User: The target is a flavin reductase-like domain-containing protein from Erwiniaceae: MTRNAFIHALESGVTGINIIATAGSAGRAGAVVDTLTSVSADRKLLMICLHRDHPLCPIIEENRRFSINVLSEMQKPIAQAFSGPDAQKEGFERGHWTESAAGNLLLHGAIAGFDCQLYHQLALDSHVLLVGEVQTVHRHPGMPLAKQARHYVLIQRDQP
The starting antibody Fv, numbered sequentially along its heavy (HC) and light (LC) chains, is: VH: EVKLVESGGDLVKPGGSLKLSCAASGFDFNDNAMSWVRQTPDKRLEWVATINLGGGSTYYPDSVKGRFTISRDNAKNTLYLQMSSLKSEDTAMYYCARNTEAYYFVMDYWGQGTTVTVSS VL: DIELTQSPSSLTVTAGEKVTMSCKSSQSDDDDDDYDSYATWYQQKPGQPPKLLIYWTDIRASGVPDRFTGSGSGRDFTLTISSVQAEDLAVYYCQNAEEYIITFGAGTKLELK

Here is the predicted structure of the unmutated complex.
């Protein structure tokens, strides 16, 4: 099995697009993530995966907290701002961000917001798994922003 | 400059049908959810329908569900409202509205409206 | 279903006065998964369509003068005009969206004496 065959198989599924954000003594930073998954409903744990060299990793490690902001289909420009070469400068200038009680940054209009404390992190080969313990959740109506095979796609709900 | 121009309002009898159109320009229509909101003669605002960017998801209040259909043609930058089984309570000014980029069910631009009158 | 109650139904004031109007959202019947509650305010001048004034409870839309202030917590929301001007003659509607249902208040009519 080639590396490209593995990547193409992974990309066949639909993924949601999220912004991970942190703020604290190490400053604020954010990034696009598409690796969000549930770990434990009883403990309210979720997980995301970042490349170990991602600049966000040491910032989250010092701040000890982060938010996950699930983007609506109307928030593609925000995802694009955090994906560009000036992400840390221009990313937070797009959209409206409010500080949570825990000190994280939450995006207005995101269809879900997860306000997390850093619970664990685990280095695996080239990547770091970041596990967050969710303190509060926020929900807003809207259809999610999604990708499939590196293309933005529109989600259609199944009809009754 | 955002522009929304409604058309198709008319006098119809109860039980009749009517299709409203809204021509959009001055923004990327494909990147916005769109809504219809009506203002009844007593000046109350009532939400009528919302449609997402691609047209695959539609939302209605119970008062019009099953009778009204919102649709869009993104190639023509046009929003539609198909109304059937019209009642006197449907008499109103019908506005086409653009939903905001960051706040899915908040309308940041409204057209001038088109009048629908349902009476015998 | 969420109801929005606006009060008062009308206000008559002199130019330069401070005005405050209220919008109260009813609680949802019994659901742990309720969406967050926020107020949106629209201004409708005579003969014009509604215009977005305030969203997310307290954020002014582009071009809205800073004499307009939104505030609130929980399900109680307030629109304040710090010094009313002649061009502020309008009906003010609050709006909320929860569970994919959009609800408008009945409006507060602002009149000048």
């Amino acid at each position: 099995m080639t590396r490209n065959a593995f990547i193409h198989a992974l990309e066949s599924g639909v993924t949601g697009i999220n912004i991970i954000a942190t703020a604290g003594s190490a400053g604020r930073a954010g990034a696009v993530v598409d690796t969000l998954t549930s770990v434990s409903a009883d403990r309210k744990l979720l997980m995301i995966c970042l490349h170990r060299d991602h600049p966000l990793c040491p910032i989250i490690e010092e701040n000890r907290r982060f938010s996950i902001n699930v983007l609506s289909e109307m928030q593609k420009p925000i995802a694009q701002a955090f994906s560009g070469p000036d992400a840390q400068k221009e990313g937070f200038e797009r959209g409206h961000w409010t500080e949570s009680a825990a000190g994280n940054l939450l995006l207005h209009g995101a269809i879900a917001g997860f306000d997390c404390q850093l619970y664990h992190q685990l280095a695996l080969d080239s990547h770091v798994l970041l596990v967050g313990e969710v303190q509060t959740v926020h929900r807003h109506p809207g259809m999610p922003l999604a990708k499939q095979a590196r293309h933005y796609v529109l989600i259609q709900r199944d009809q009754p | 400059e955002v522009k929304l121009v409604e058309s198709g309002g008319d006098l119809v009898k109860p039980g009749g049908s009517l299709k409203l159109s809204c021509a959009a320009s001055g923004f990327d229509f494909n990147d916005n959810a769109m809504s219809w909101v009506r203002q009844t003669p007593d000046k109350r605002l009532e939400w009528v329908a919302t449609i997402n960017l691609g047209g695959g998801s539609t939302y209605y209040p119970d008062s019009v569900k099953g009778r009204f259909t919102i649709s869009r043609d993104n190639a023509k930058n046009t929003l539609y409202l198909q109304m059937s089984s019209l009642k006197s309570e449907d008499t109103a000014m019908y506005y086409c509205a653009r939903n905001t980029e960051a706040y899915y069910f908040v309308m940041d631009y409204w057209g001038q409206g088109t009048t629908v009158t349902v009476s015998s | 279903d969420i109801e929005l109650t606006q009060s008062p139904s009308s206000l008559t004031v002199t130019a330069g006065e401070k005005v405050t109007m209220s919008c109260k959202s009813s609680q949802s019947d019994d659901d742990d998964d309720d969406y967050d509650s926020y107020a949106t305010w629209y201004q409708q001048k005579p003969g014009q369509p509604p215009k977005l004034l305030i969203y997310w409870t307290d954020i002014r839309a582009s071009g809205v003068p800073d004499r307009f202030t939104g505030s609130g917590s929980g399900r109680d929301f307030t629109l304040t005009i710090s010094s009313v001007q002649a061009e502020d003659l309008a009906v003010y509607y609050c709006q909320n969206a929860e569970e994919y249902i959009i609800t408008f208040g009945a409006g507060t009519k602002l009149e000048l004496k």
How does it sit?

Reply: All structures and binding outcomes here are predicted from modelled complexes, not measured. The HC covers target Glu73 and Met74, the LC lies along target His138 to Gly142 and reaches His96 and His108, and both meet at Pro141.

User: What consequence do HC G56Y and LC D36Y have for binding?

Reply: Predicted binding becomes much weaker, with no reliable pose. LC Asp36 hydrogen-bonds to target His138 and the Arg139 backbone, while HC Gly56 only grazes the target. Either position may lack room for a ring.

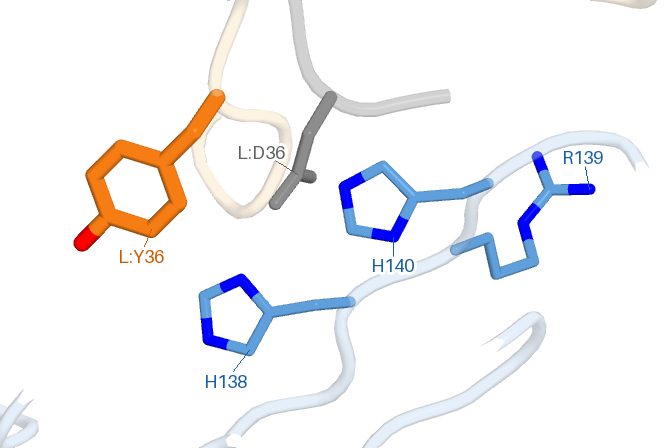
LC D36Y beside target His138, Arg139 and His140, with the old side chain gray, the new orange and the target blue. Throughout, dashed lines are the polar contacts of just the one model drawn; the text follows the consensus of the predictions, so the two can differ.

User: Is binding enhanced by HC N52L with LC I59K?

Reply: No, it is predicted to be greatly diminished, and placement is uncertain. Leucine cannot reproduce HC Asn52's hydrogen bond to target Glu73, and lysine puts charge where LC Ile59 packs against target His96 and His108. Their effects cannot be separated.

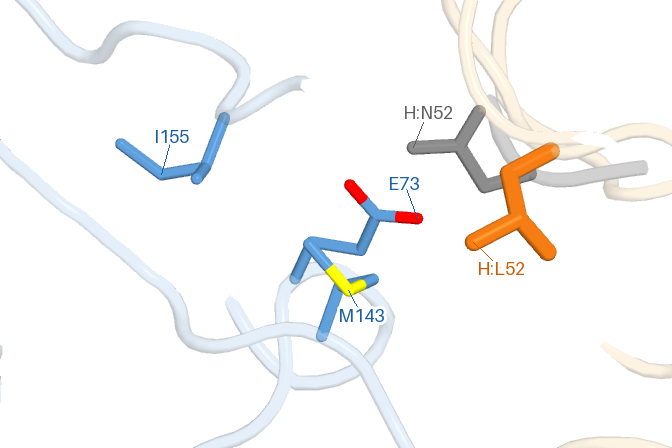
HC N52L near target Glu73, Met143 and Ile155.

User: Describe the affinity change from HC N32Y and Y104K.

Reply: Predicted affinity falls sharply, leaving no trustworthy pose. HC Tyr104 hydrogen-bonds to target Glu73 and packs against Met74 and Met143, a greasy setting that may disfavor lysine. HC Asn32 only brushes Met74.

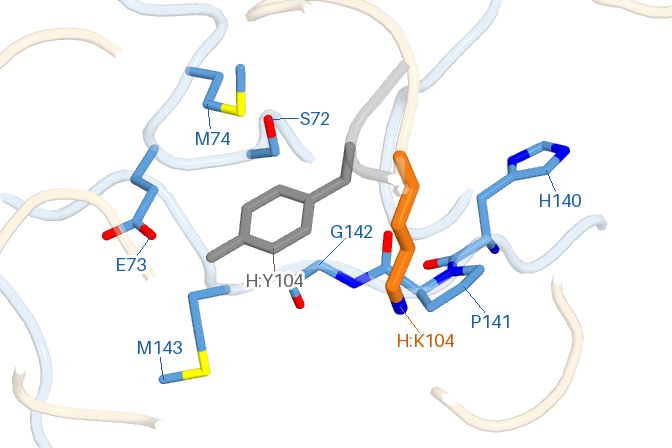
HC Y104K, overlaid on the earlier pose, near target Glu73, Met74 and Met143.

User: What do HC G56K and F105Y do to binding?

Reply: Modelled binding becomes much weaker, without a dependable pose. HC Phe105 rests on target Pro141, where a hydroxyl might be awkward to bury. Lysine at HC 56 could also repel nearby target Arg157.

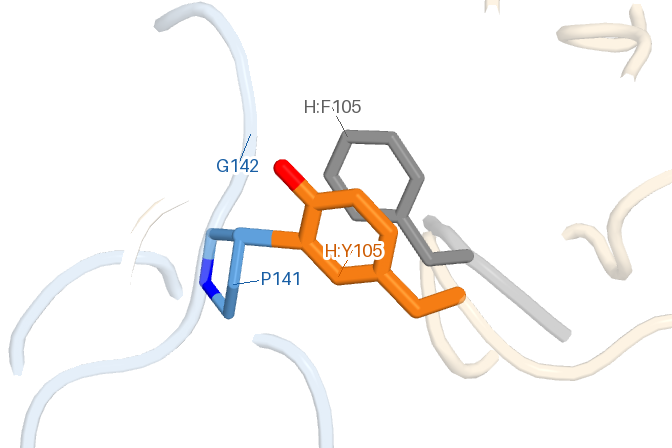
HC F105Y beside target Pro141 and Gly142.

User: Do HC N52T and LC D33Q enhance binding?

Reply: No, predicted binding is essentially unaltered, so the starting design remains the current lead. HC Thr52 trades the hydrogen bond to target Glu73 for packing on Met143, and LC Gln33 loses the backbone bond to target Arg139. Neither bond appears essential.

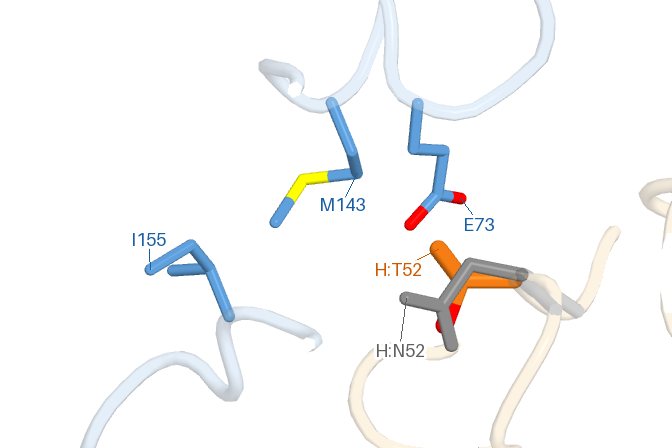
HC N52T near target Glu73, Met143 and Ile155.

User: How does affinity change with HC A102Y and LC Y100W?

Reply: Predicted affinity rises, and this variant becomes the current lead. HC Ala102 hardly reaches the target, whereas tyrosine packs against its Gln75, Pro77, Ile78, Arg94 and Gly95. LC Trp100 gives up a hydrogen bond to target Gly142 but extends packing to Met143. Both rings plausibly help by burying more surface.

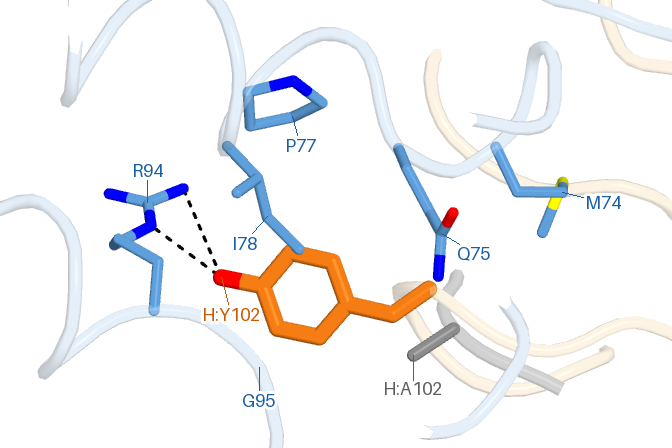
HC A102Y among target Gln75, Pro77, Ile78, Arg94 and Gly95.

User: What consequence do HC S57Y and LC W56F have?

Reply: Predicted binding becomes much stronger, and both edits join the current lead. HC Ser57 only skims target Ile155; tyrosine packs against Glu73, Met143, Leu154 and Ile155 and hydrogen-bonds to the Ile155 backbone. LC Phe56 loses a hydrogen bond to target His108 but keeps tryptophan's packing. The added contacts suggest Tyr57 contributes, though it is not isolated.

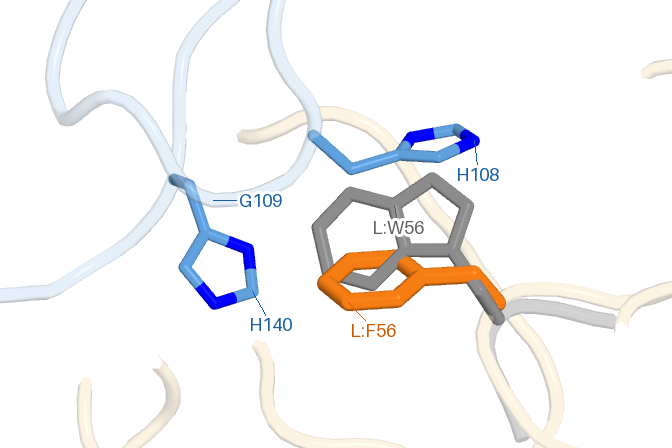
LC W56F against target His108, Gly109 and His140.

User: Is binding enhanced by LC A97P and E99D?

Reply: No, modelled binding is essentially unaltered, and neither edit is kept. Both original residues only graze target Pro141. LC Asp99 still does and Pro97 makes no lasting contact, so little seems at stake.

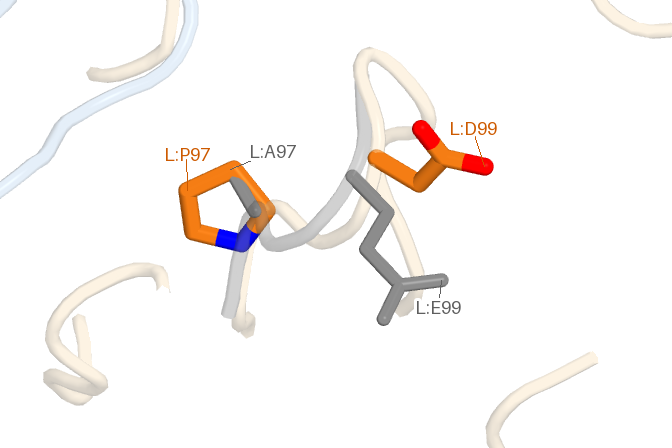
LC E99D and A97P, with no target residue close enough to draw.

User: Describe the affinity change from HC F105L and LC Y35T.

Reply: Predicted affinity falls steeply. HC Leu105 still packs on target Pro141, but LC Thr35 loses tyrosine's hold on target Arg139, His140 and Pro141. Threonine is probably too short to span that loop.

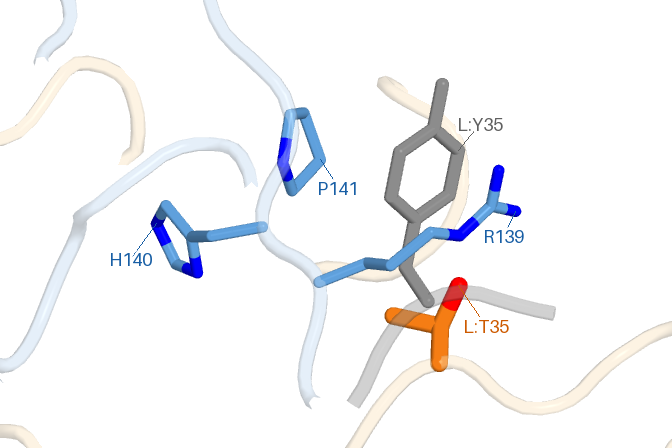
LC Y35T beside target Arg139, His140 and Pro141.

User: What follows for binding from HC Y57L and Y59G?

Reply: Predicted binding becomes weaker. HC Leu57 retains only target Met143, losing the wider packing and the Ile155 backbone bond, while HC Gly59 drops a marginal Met143 contact. This suggests that tyrosine's reach and hydroxyl are useful at 57.

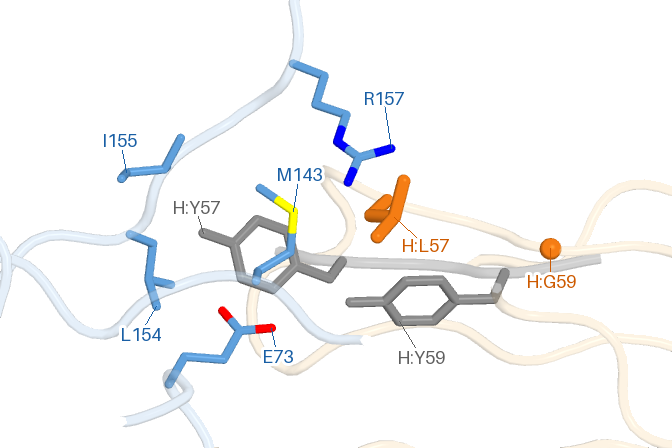
HC Y57L and Y59G near target Glu73, Met143, Leu154 and Ile155.

User: Do HC L53S and LC Y38W enhance binding?

Reply: No, computed binding is diminished. Serine gives up HC Leu53's hydrophobic packing on target Met74, and the larger ring at LC 38 shifts from target His108 to His140. Either could account for the decline.

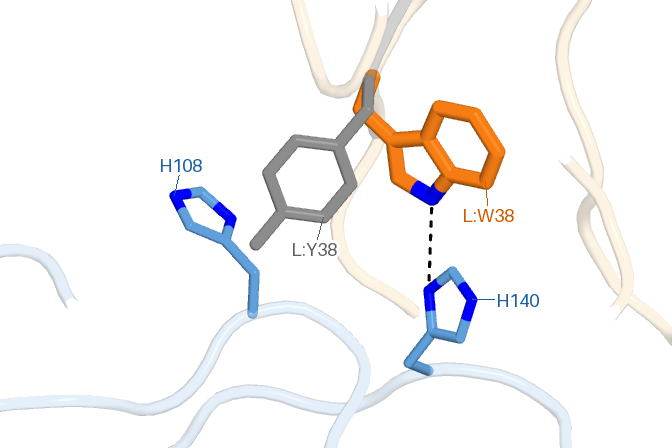
LC Y38W near target His108 and His140.

User: How does affinity respond to HC Y103L and LC D34V?

Reply: Predicted affinity falls. HC Tyr103 hydrogen-bonds to the side chain and backbone of target His96 and packs on His108 and Gly109; leucine loses the bonds and makes only glancing contact. LC 34 stays marginal to target Arg139, making Leu103 the likelier cause.

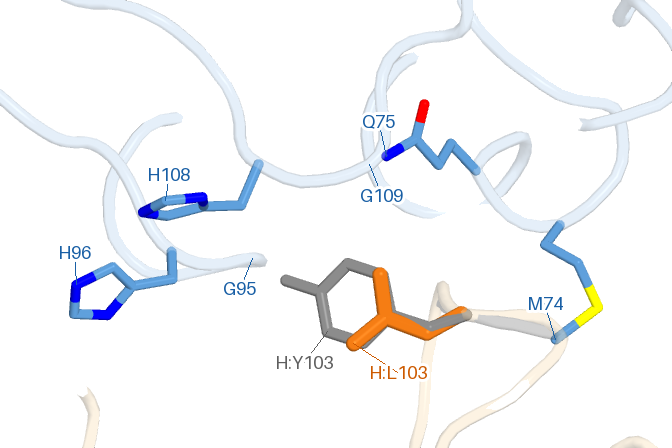
HC Y103L near target His96, His108 and Gly109.

User: What consequence do LC F56W and W100Y have?

Reply: Modelled binding becomes weaker. Both edits restore starting residues. LC Trp56 packs on the same target residues as phenylalanine, while LC Tyr100 regains the bond to target Gly142 but loses Met143 and Arg157. At least one of the earlier LC edits therefore seems useful, with the contacts pointing to Trp100.

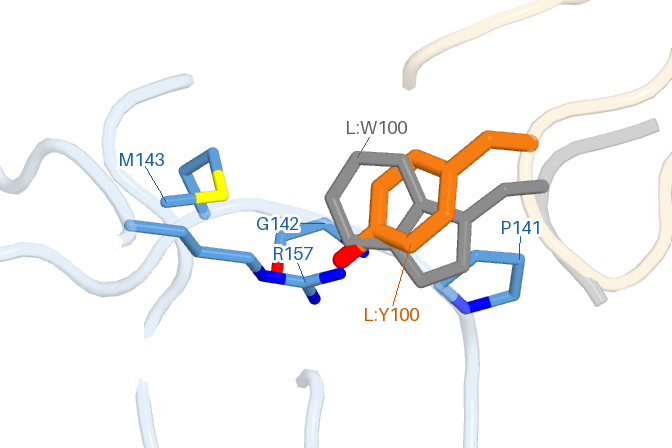
LC W100Y near target Pro141, Gly142, Met143 and Arg157.

User: Is binding enhanced by HC Y104L with LC E99D?

Reply: Yes, predicted binding is enhanced, and this variant becomes the current lead. HC Leu104 keeps target Met74 but loses Glu73 and Gly142, and LC Asp99 remains peripheral. E99D changed little alongside A97P, which hints at leucine, but the contacts do not explain the gain.

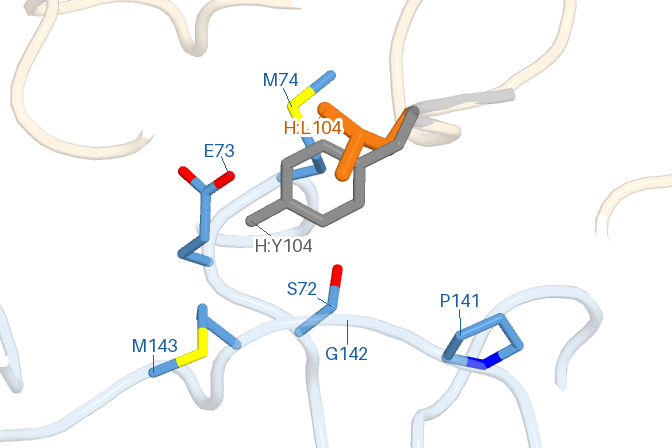
HC Y104L near target Glu73, Met74 and Gly142.

User: Describe the affinity change from HC F105I and LC D36E.

Reply: Predicted affinity falls sharply. HC Ile105 moves from target Pro141 to His140. LC Glu36 keeps the hydrogen bond to target His138 but loses the backbone pairing with Arg139, so side-chain length may matter even with charge preserved.

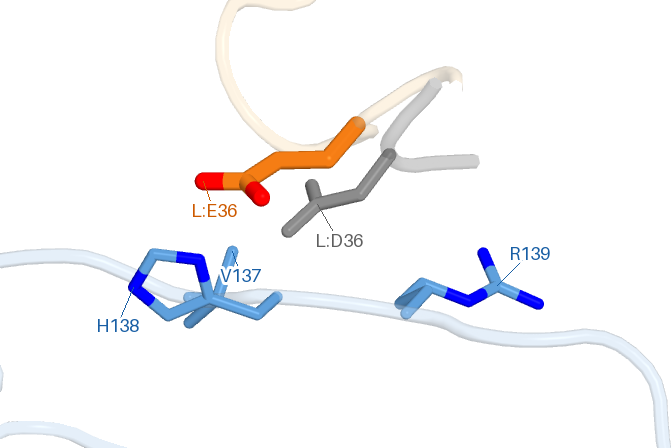
LC D36E beside target Val137, His138 and Arg139.

User: What do LC D36M and F56Y do to binding?

Reply: Predicted binding becomes much weaker, and the binder has no convincing placement. Methionine removes the carboxylate facing target His138, while tyrosine adds a hydroxyl beside target His108 and His140. Either may disturb the fit.

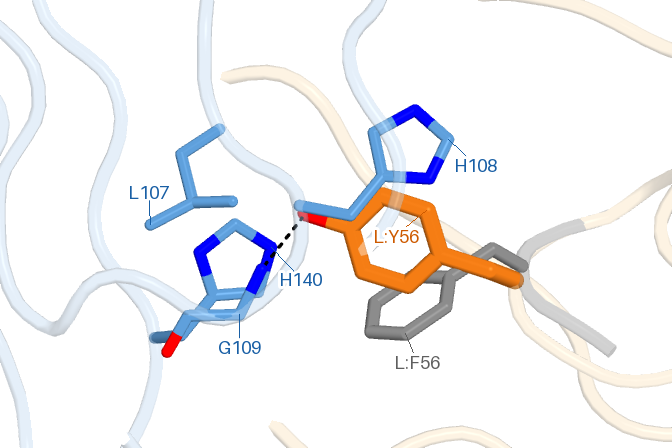
LC F56Y near target His108, Gly109 and His140.

User: Which design is best overall?

Reply: The current lead carries HC S57Y, A102Y and Y104L with LC W56F, E99D and Y100W. It has a confidently modelled interface and far stronger predicted binding than the start: VH: EVKLVESGGDLVKPGGSLKLSCAASGFDFNDNAMSWVRQTPDKRLEWVATINLGGGYTYYPDSVKGRFTISRDNAKNTLYLQMSSLKSEDTAMYYCARNTEYYLFVMDYWGQGTTVTVSS VL: DIELTQSPSSLTVTAGEKVTMSCKSSQSDDDDDDYDSYATWYQQKPGQPPKLLIYFTDIRASGVPDRFTGSGSGRDFTLTISSVQAEDLAVYYCQNAEDWIITFGAGTKLELK

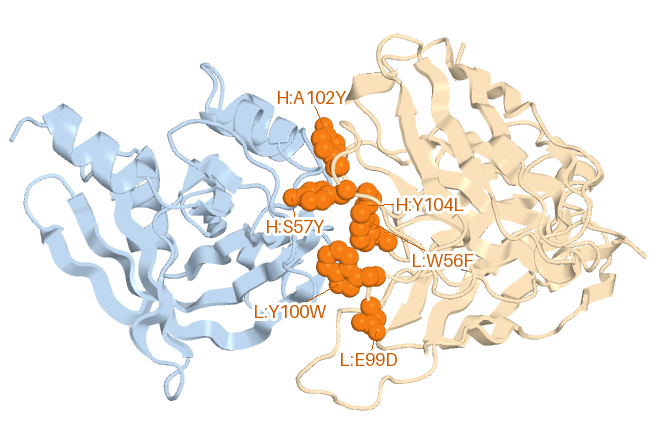
The final complex, with the target pale blue, the binder pale orange and changed side chains as orange spheres.

User: What does this target want from a binder?

Reply: The predictions favor broad aromatic packing supported by hydrogen bonds. On the HC, that means Tyr57 at target Met143 to Ile155, Tyr102 against Pro77 and Ile78, Tyr103 bonding to His96, and Phe105 on Pro141, with leucines at 53 and 104 covering Met74. On the LC, they favor Tyr35 and Trp100 along the target loop around Pro141, Tyr38 and Phe56 by His108, and a short acidic Asp36 at His138.

They disfavor shrinking HC Tyr57, HC Tyr103 or LC Tyr35, and placing lysine at HC 104 or LC 59. Every variant replacing LC Asp36, HC Gly56 or HC Phe105 fares far worse. Because the edits come in pairs, each single-position preference remains an inference.